# Binding the F17 face of a PilZ domain with a nanobody

## The shared surface

F17 is the residue to notice first on this target: an aromatic side chain on a β-strand, open to a binding partner. Around it lie L18 and I35, also greasy, while the borders of the site are charged, with K67, D68 and K69 on one side and R37, E49, D51 and E84 on the other. The target is a bacterial PilZ domain-containing protein; many PilZ domains bind the signaling molecule cyclic di-GMP.

Target sequence: MTCTEHRKFERADALNFLAYSCVDEKDGINSQQGIGRTLNISEGGVLLETDRPLDSTQAIFLTIALKDKVIDVKGKILWCKESEVGIFMSGIEFYGMEQDACPVLNQYLESFYKEPPL

The binder is a nanobody, numbered sequentially along the chain shown, not by an antibody scheme.

Starting nanobody: QVQLVEYGGGSVQAGGYLRLSCVASGSTSSISAVGWYRQAPGKERELVASILGYGYTLYADSVKGRFTISRDNAKNTVYLQMNSLKPEDTAVYYCAAQVLGRRFKEYWGQGTQVTVSS

Folding the sequences together gives this model.
Amino acid sequence: MTCTEHRKFERADALNFLAYSCVDEKDGINSQQGIGRTLNISEGGVLLETDRPLDSTQAIFLTIALKDKVIDVKGKILWCKESEVGIFMSGIEFYGMEQDACPVLNQYLESFYKEPPL
Amino acid sequence: QVQLVEYGGGSVQAGGYLRLSCVASGSTSSISAVGWYRQAPGKERELVASILGYGYTLYADSVKGRFTISRDNAKNTVYLQMNSLKPEDTAVYYCAAQVLGRRFKEYWGQGTQVTVSS
Repeated sequence: MTCTEHRKFERADALNFLAYSCVDEKDGINSQQGIGRTLNISEGGVLLETDRPLDSTQAIFLTIALKDKVIDVKGKILWCKESEVGIFMSGIEFYGMEQDACPVLNQYLESFYKEPPL
Repeated sequence: QVQLVEYGGGSVQAGGYLRLSCVASGSTSSISAVGWYRQAPGKERELVASILGYGYTLYADSVKGRFTISRDNAKNTVYLQMNSLKPEDTAVYYCAAQVLGRRFKEYWGQGTQVTVSS
């Protein structure tokens, strides 16, 4: 499940590198792996930027670097589009999360909103 | 820009070891993530190991406990120590680096062959 029962934050416009693995749900075989980055992140999802298109019929596993910690999440690829030649943006909705990932993500989002305006 | 060159590939017997090096040159201070990938003939490219953000290391399940990724910032070099090699590890190994900036940018080496015979 996700961390979003009592969502307090909209998206954070944060660039975080991540490793992703796309998986065919029917047989669990990884079809695509790589490194990408977030363009924003919230309690329920990310806007993901990659160098290859993602298949919205597959699930995606993400390991997201949040400063000095990481979280592992499972997501659904809602859409994918080419934003520039060879650069792709995908909307990802979280629906599975390691048990300890929710506190880490919430703490990261809290710290992001407490930064001074710059 | 960034150029990457892989070194250390070769042929080895099963159970042996190799250490790959990925030497970066150019604008290396902007590199934020590095991954080692491999591609066997007729297979999709897969992410084997990565260093993200503040130095978090990640591994594919197939290599956990056998491979170690590390970084020497003074030499602008990322290593992949490969122990207990199996014939299934036979592939061309590539390093790739991602650079923080306005645009998503990823640089690739030319690859180095690793062959593991039984």

In the starting design, CDR1 reaches F17 through S32 and A33. CDR2 runs across L18, I35, T63 and V70, and CDR3 covers the edge from R37 to D51. From the framework, Y37 and L47 press on G34 and I35. Every structure and every outcome below is computed, not measured, so real binding may differ. Each variant is compared with the template, the best-ranked design up to that point.

## CDR2 and CDR3 at the charged borders

The first variant, Y54W/F104H/E106K, changes both borders. In the starting design, Y54 in CDR2 lies against K67. F104 in CDR3 covers G36, R37, E49, T50, D51 and I87, and E106 sits near D51, a like charge. The variant is predicted to bind more weakly, and the starting design remains the template. None of the three new side chains is placed with confidence. Histidine is smaller and more polar than phenylalanine, which may suit this broad contact less, but the changes came together and the loss cannot be assigned to any one of them.

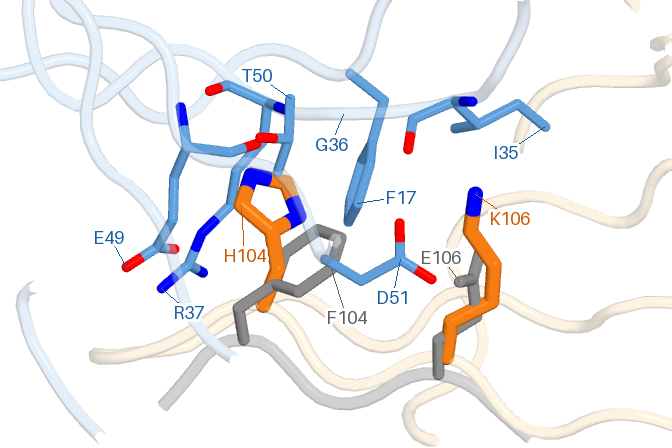
F104H and E106K in close-up, old side chains gray and new ones orange, laid onto the earlier design's pose, with target residues F17, I35, G36, R37, E49, T50 and D51 in blue. Each close-up shows one of several predicted models, with close polar atoms joined by dashes; a bond that most other predictions lack is treated as absent in the text.

Next comes Y56R. Y56, in CDR2, rests on V70 of the target, with K67, D68 and K69 nearby. The change swaps an aromatic ring for a long, positively charged chain. It is expected to reduce affinity, so Y56 stays. The model gives R56 no reliable position; a likely reason is repulsion from the two lysines, which the nearby D68 does not seem to offset.

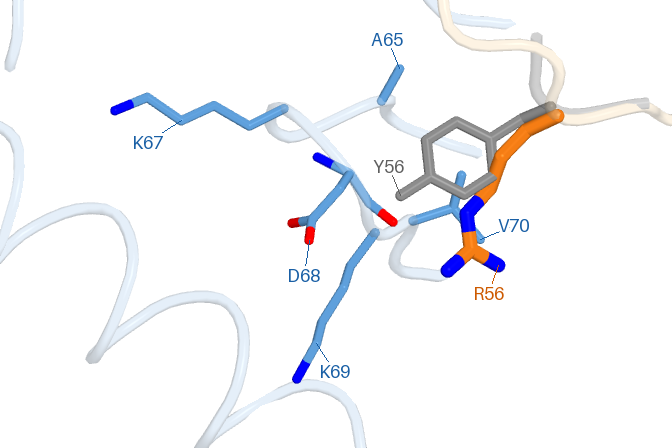
Y56R in close-up, laid onto the earlier design's pose, with target residues A65, K67, D68, K69 and V70.

L58V trims a CDR2 side chain that packs against T63. Both residues are hydrophobic, and valine is the smaller. The variant ranks better and becomes the template. V58 keeps its contact with T63 and adds one with A19, perhaps because a compact side chain fits well beside such small neighbors.

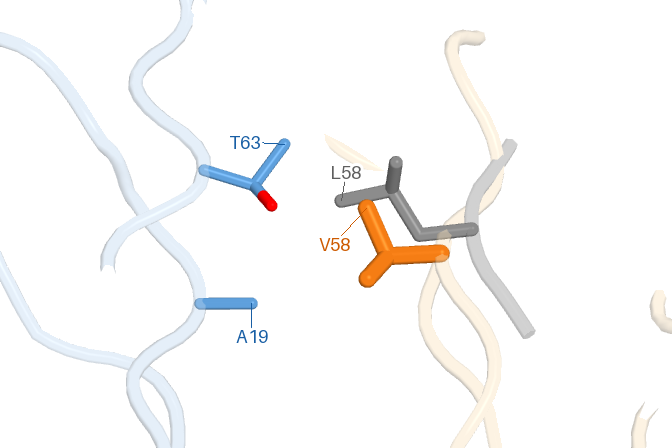
L58V in close-up, with target residues A19 and T63.

R102W moves to CDR3. In the template, R102 holds the target through its backbone, which hydrogen bonds to R37; its side chain has no listed contact. The change puts a large aromatic group in its place. The variant is predicted to bind far more weakly, and the template keeps R102. W102 has no dependable pose, so the contacts explain little, though the bulk of tryptophan may disturb the loop that presents this backbone.

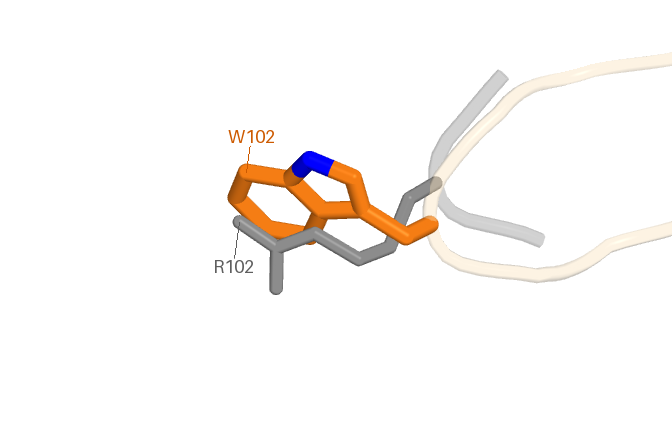
R102W in close-up, laid onto the earlier design's pose, with no target residue close enough to be drawn.

Y56V returns to CDR2. In the current template, the side chain of Y56 hydrogen bonds to the backbone of D68 and K69 and packs on D68, K69 and V70. Valine cannot make those hydrogen bonds and is much smaller. The change is predicted to boost binding by a large margin, and V56 enters the template. It now packs on A65, D68 and V70, and E46 of the binder gains a contact with Q33. A small hydrophobic side chain probably matches A65 and V70 well enough to outweigh the lost hydrogen bonds.

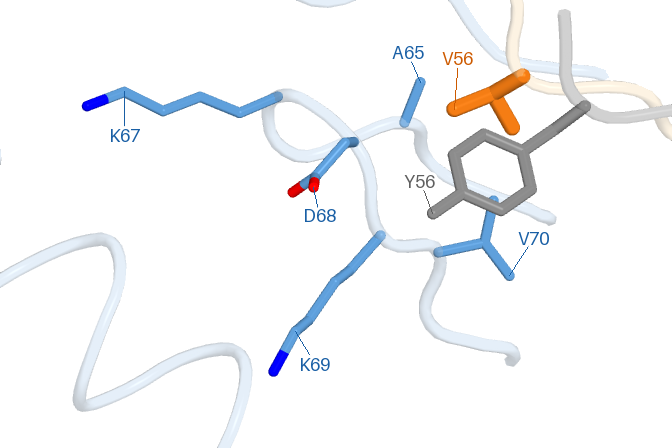
Y56V in close-up, with target residues A65, K67, D68, K69 and V70.

## Around F17 and I35

A33S exchanges one small CDR1 side chain for another, adding a hydroxyl group where A33 packs on F17. The variant is expected to be a much weaker binder, so alanine is retained. S33 makes only marginal contact with F17 and I35, and contacts elsewhere also go: E46 with Q33, and F104 with T50. A polar group facing an aromatic ring is a plausible cause.

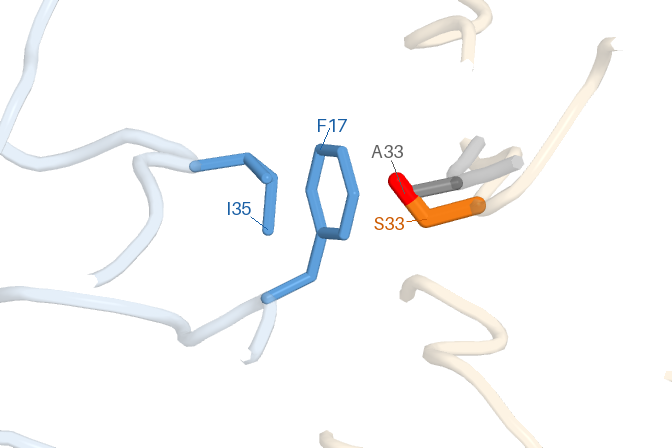
A33S in close-up, with target residues F17 and I35.

Q98S shortens a CDR3 side chain that packs on F17 and I35. Both residues are polar, but serine has far less reach. The variant is expected to enhance affinity, and S98 joins the template. S98 itself only grazes F17 and I35. Around it, F104 gains F17 but loses I87, R103 picks up I87, and E44 reaches S31. The smaller residue may leave room for F104 to settle against F17.

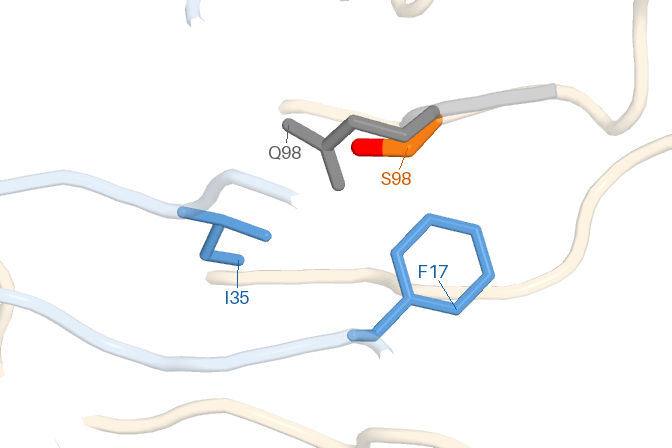
Q98S in close-up, with target residues F17 and I35.

A33S is then tried again, now beside S98. A33 still packs on F17 in this template. The variant again ranks far worse, and A33 stays. This time S33 does keep its packing on F17, and the only listed loss is E44 with S31. The contacts therefore account poorly for so large a drop; the cost of placing a hydroxyl group against the ring remains a possibility.

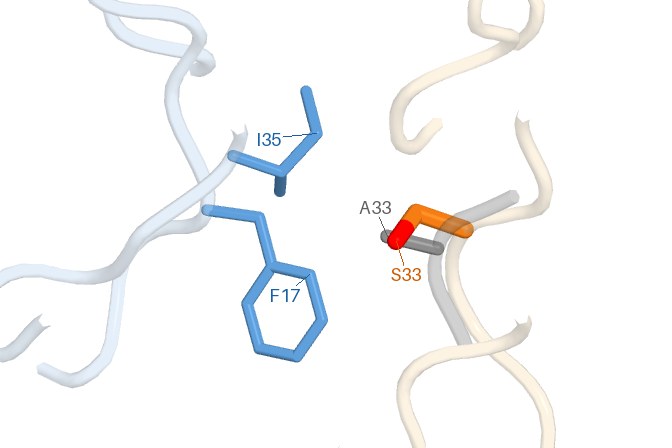
A33S in close-up, in the template carrying S98, with target residues F17 and I35.

F104G removes a whole side chain from CDR3. In the template, F104 spans F17, I35, G36, R37, E49, T50 and D51, and its backbone hydrogen bonds to E49. The change is predicted to diminish binding severely, and F104 is kept. G104 retains the backbone hydrogen bond but none of the packing, while E44, R103 and E106 each lose a contact as well. The missing aromatic surface is the likeliest reason.

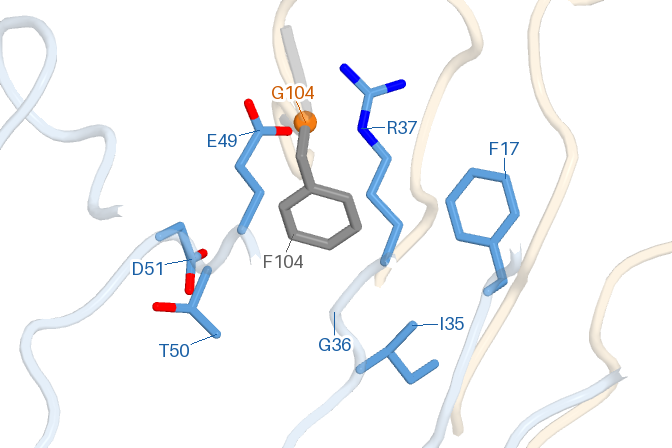
F104G in close-up, with target residues F17, I35, G36, R37, E49, T50 and D51.

T28I/A33S/Y54E combines three changes. T28, in CDR1, has no steady contact with the target; A33 packs on F17, and Y54 on K67. The variant ranks better, and all three changes pass into the template. I28 still has no steady contact, S33 touches F17 and I35 only lightly, E54 has a slight contact with K67, and E44 loses S31. Glutamate's negative charge near K67 may help, but the gain cannot be credited to any single change. What is clear is that S33 is tolerated in this company, having ranked far worse alone.

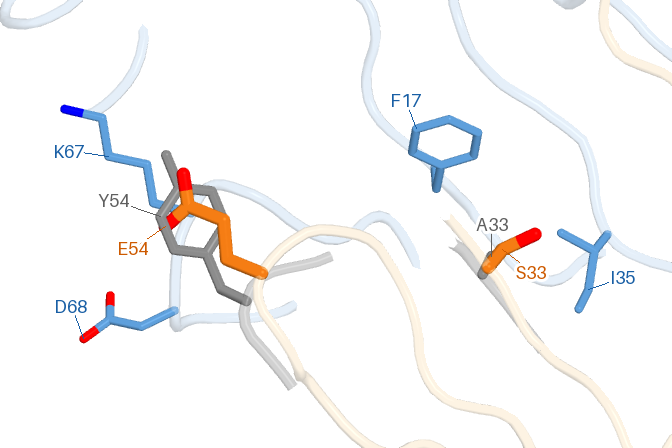
A33S and Y54E in close-up, with target residues F17, I35, K67 and D68.

S98V puts a hydrophobic side chain where S98 barely meets F17. The variant is predicted to bind more weakly, and serine stays. V98 does pack on F17 and I35, and S33 gains F17. Yet L47 loses I35, R102 loses its backbone hydrogen bond to R37, and R103 no longer packs on E84. The extra bulk probably shifts its neighbors, which would also fit the earlier preference for serine over glutamine.

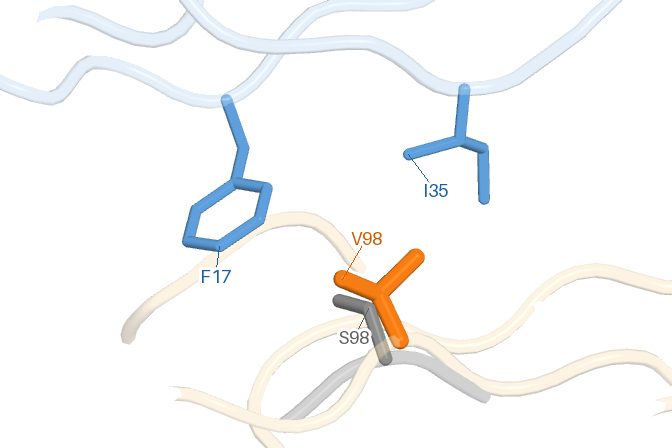
S98V in close-up, with target residues F17 and I35.

## The acidic edge and its neighbors

L52F/R103V/E106D changes CDR2 and CDR3 together. L52 packs on F17, L18, I35 and A65. R103 forms a salt bridge with E84 and also packs on I87. The backbone of E106 hydrogen bonds to D51, although its side chain brings a like charge close. The variant is expected to be a far weaker binder, and the template is unchanged. None of the new side chains has a confident placement. Valine cannot form a salt bridge, so losing that attraction to E84 may contribute, but the separate effects are unknown.

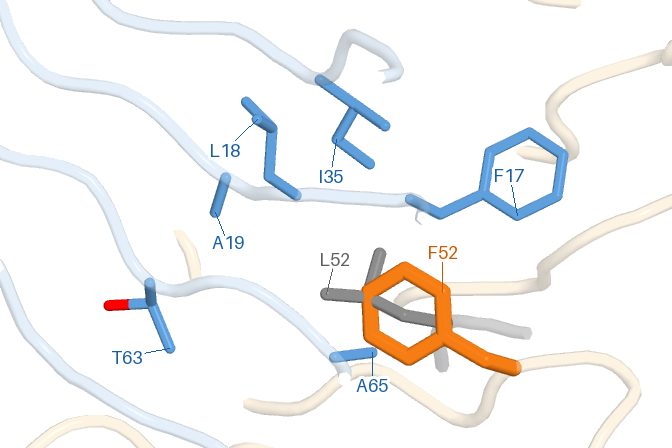
L52F in close-up, with target residues F17, L18, A19, I35, T63 and A65.

E106I tests position 106 alone, replacing a charge that sits close to D51 with a hydrophobic side chain. The variant ranks far worse, and E106 remains. I106 packs on D51, and S33, L47 and S50 gain contacts. However, the backbone hydrogen bonds from 106 to D51 and from F104 to E49 both disappear, as do the contacts of R103 with E84 and F104 with I35. Removing the like charge evidently does not make up for this, perhaps because a greasy side chain suits an acidic neighbor poorly.

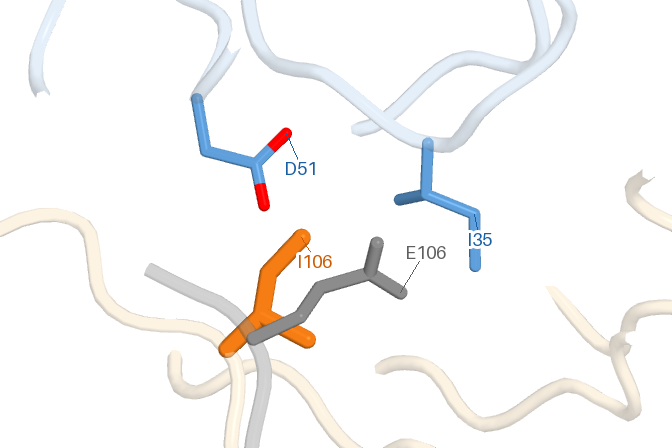
E106I in close-up, with target residues I35 and D51.

F104R replaces the broad aromatic contact of F104 with a long positive chain, close to E49 and D51 but also to R37. The change is expected to reduce affinity greatly, and phenylalanine stays. R104 is not placed with any confidence. Attraction to the acidic residues apparently cannot replace the hydrophobic surface of the ring.

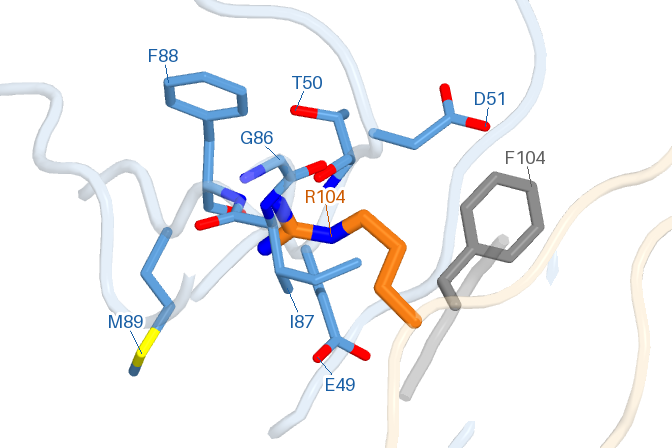
F104R in close-up, laid onto the earlier design's pose, with target residues E49, T50, D51, G86, I87, F88 and M89.

## The D68 and V70 corner

V56R brings arginine back to position 56, where V56 now packs on D68 and V70. It is predicted to bind far more weakly, and V56 is retained. R56 finds no trustworthy pose. As with the earlier arginine, the positive charges of K67 and K69 offer a likely reason.

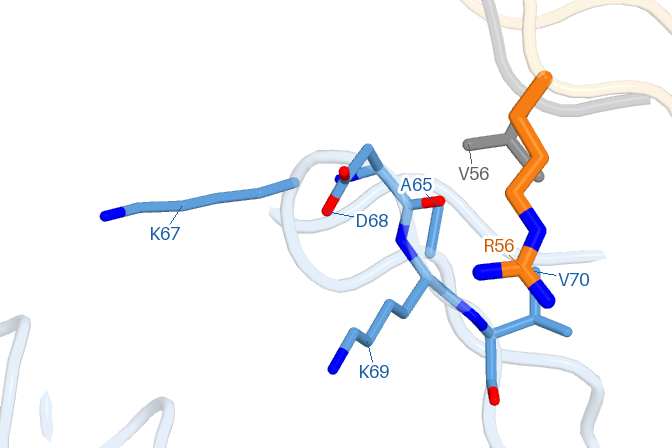
V56R in close-up, laid onto the earlier design's pose, with target residues A65, K67, D68, K69 and V70.

V56Y restores the original tyrosine in the present template, where V56 touches D68 and V70. The variant ranks worse, and valine holds its place. Y56 keeps V70 but loses D68, while S33 gains F17 and S50 gains I35. The larger, more polar ring probably fits this small hydrophobic patch less well.

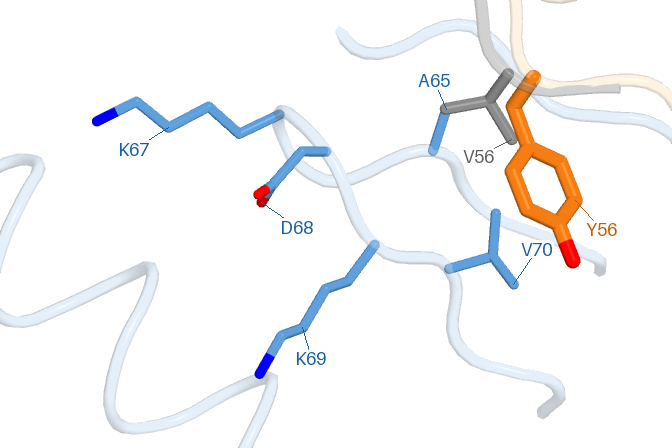
V56Y in close-up, with target residues A65, K67, D68, K69 and V70.

## The best design

The best design overall is the one that took in T28I/A33S/Y54E. Relative to the start it also carries Y56V, L58V and Q98S, and it ranks far better.

Final nanobody: QVQLVEYGGGSVQAGGYLRLSCVASGSISSISSVGWYRQAPGKERELVASILGEGVTVYADSVKGRFTISRDNAKNTVYLQMNSLKPEDTAVYYCAASVLGRRFKEYWGQGTQVTVSS

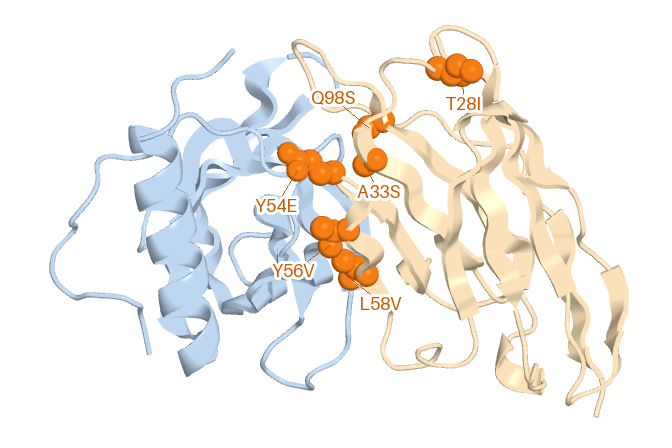
The whole final complex, target pale blue and binder pale orange, with the side chains that differ from the start as orange spheres.

## What this target wants from a binder

The predictions favor a broad aromatic side chain at 104, spanning F17 to D51. Glycine and arginine there each rank far worse, and histidine appears only in a weaker combination.

In CDR2, they favor compact hydrophobic residues: valine over tyrosine and arginine at 56, beside V70, and valine over leucine at 58, beside T63. Arginine at 56 is best avoided, since it ranks worse in both templates tried. L52 covers F17, L18, I35 and A65 in the final model, but its one replacement came with other changes.

At 98, next to F17 and I35, small and polar serine is preferred to both glutamine and valine. More contact at that position does not mean a better rank. At 33, serine is predicted to be costly alone but acceptable alongside T28I and Y54E, so it should be judged in context.

Along the charged edge, it seems wise to keep R102, whose backbone holds R37, and to avoid tryptophan there. E106 is also worth keeping despite its closeness to D51: isoleucine ranks far worse, while lysine and aspartate were tried only in combinations. The salt bridge from R103 to E84 looks useful, though it was never tested by itself. A negative charge at 54, near K67, is reasonable but equally unproven on its own.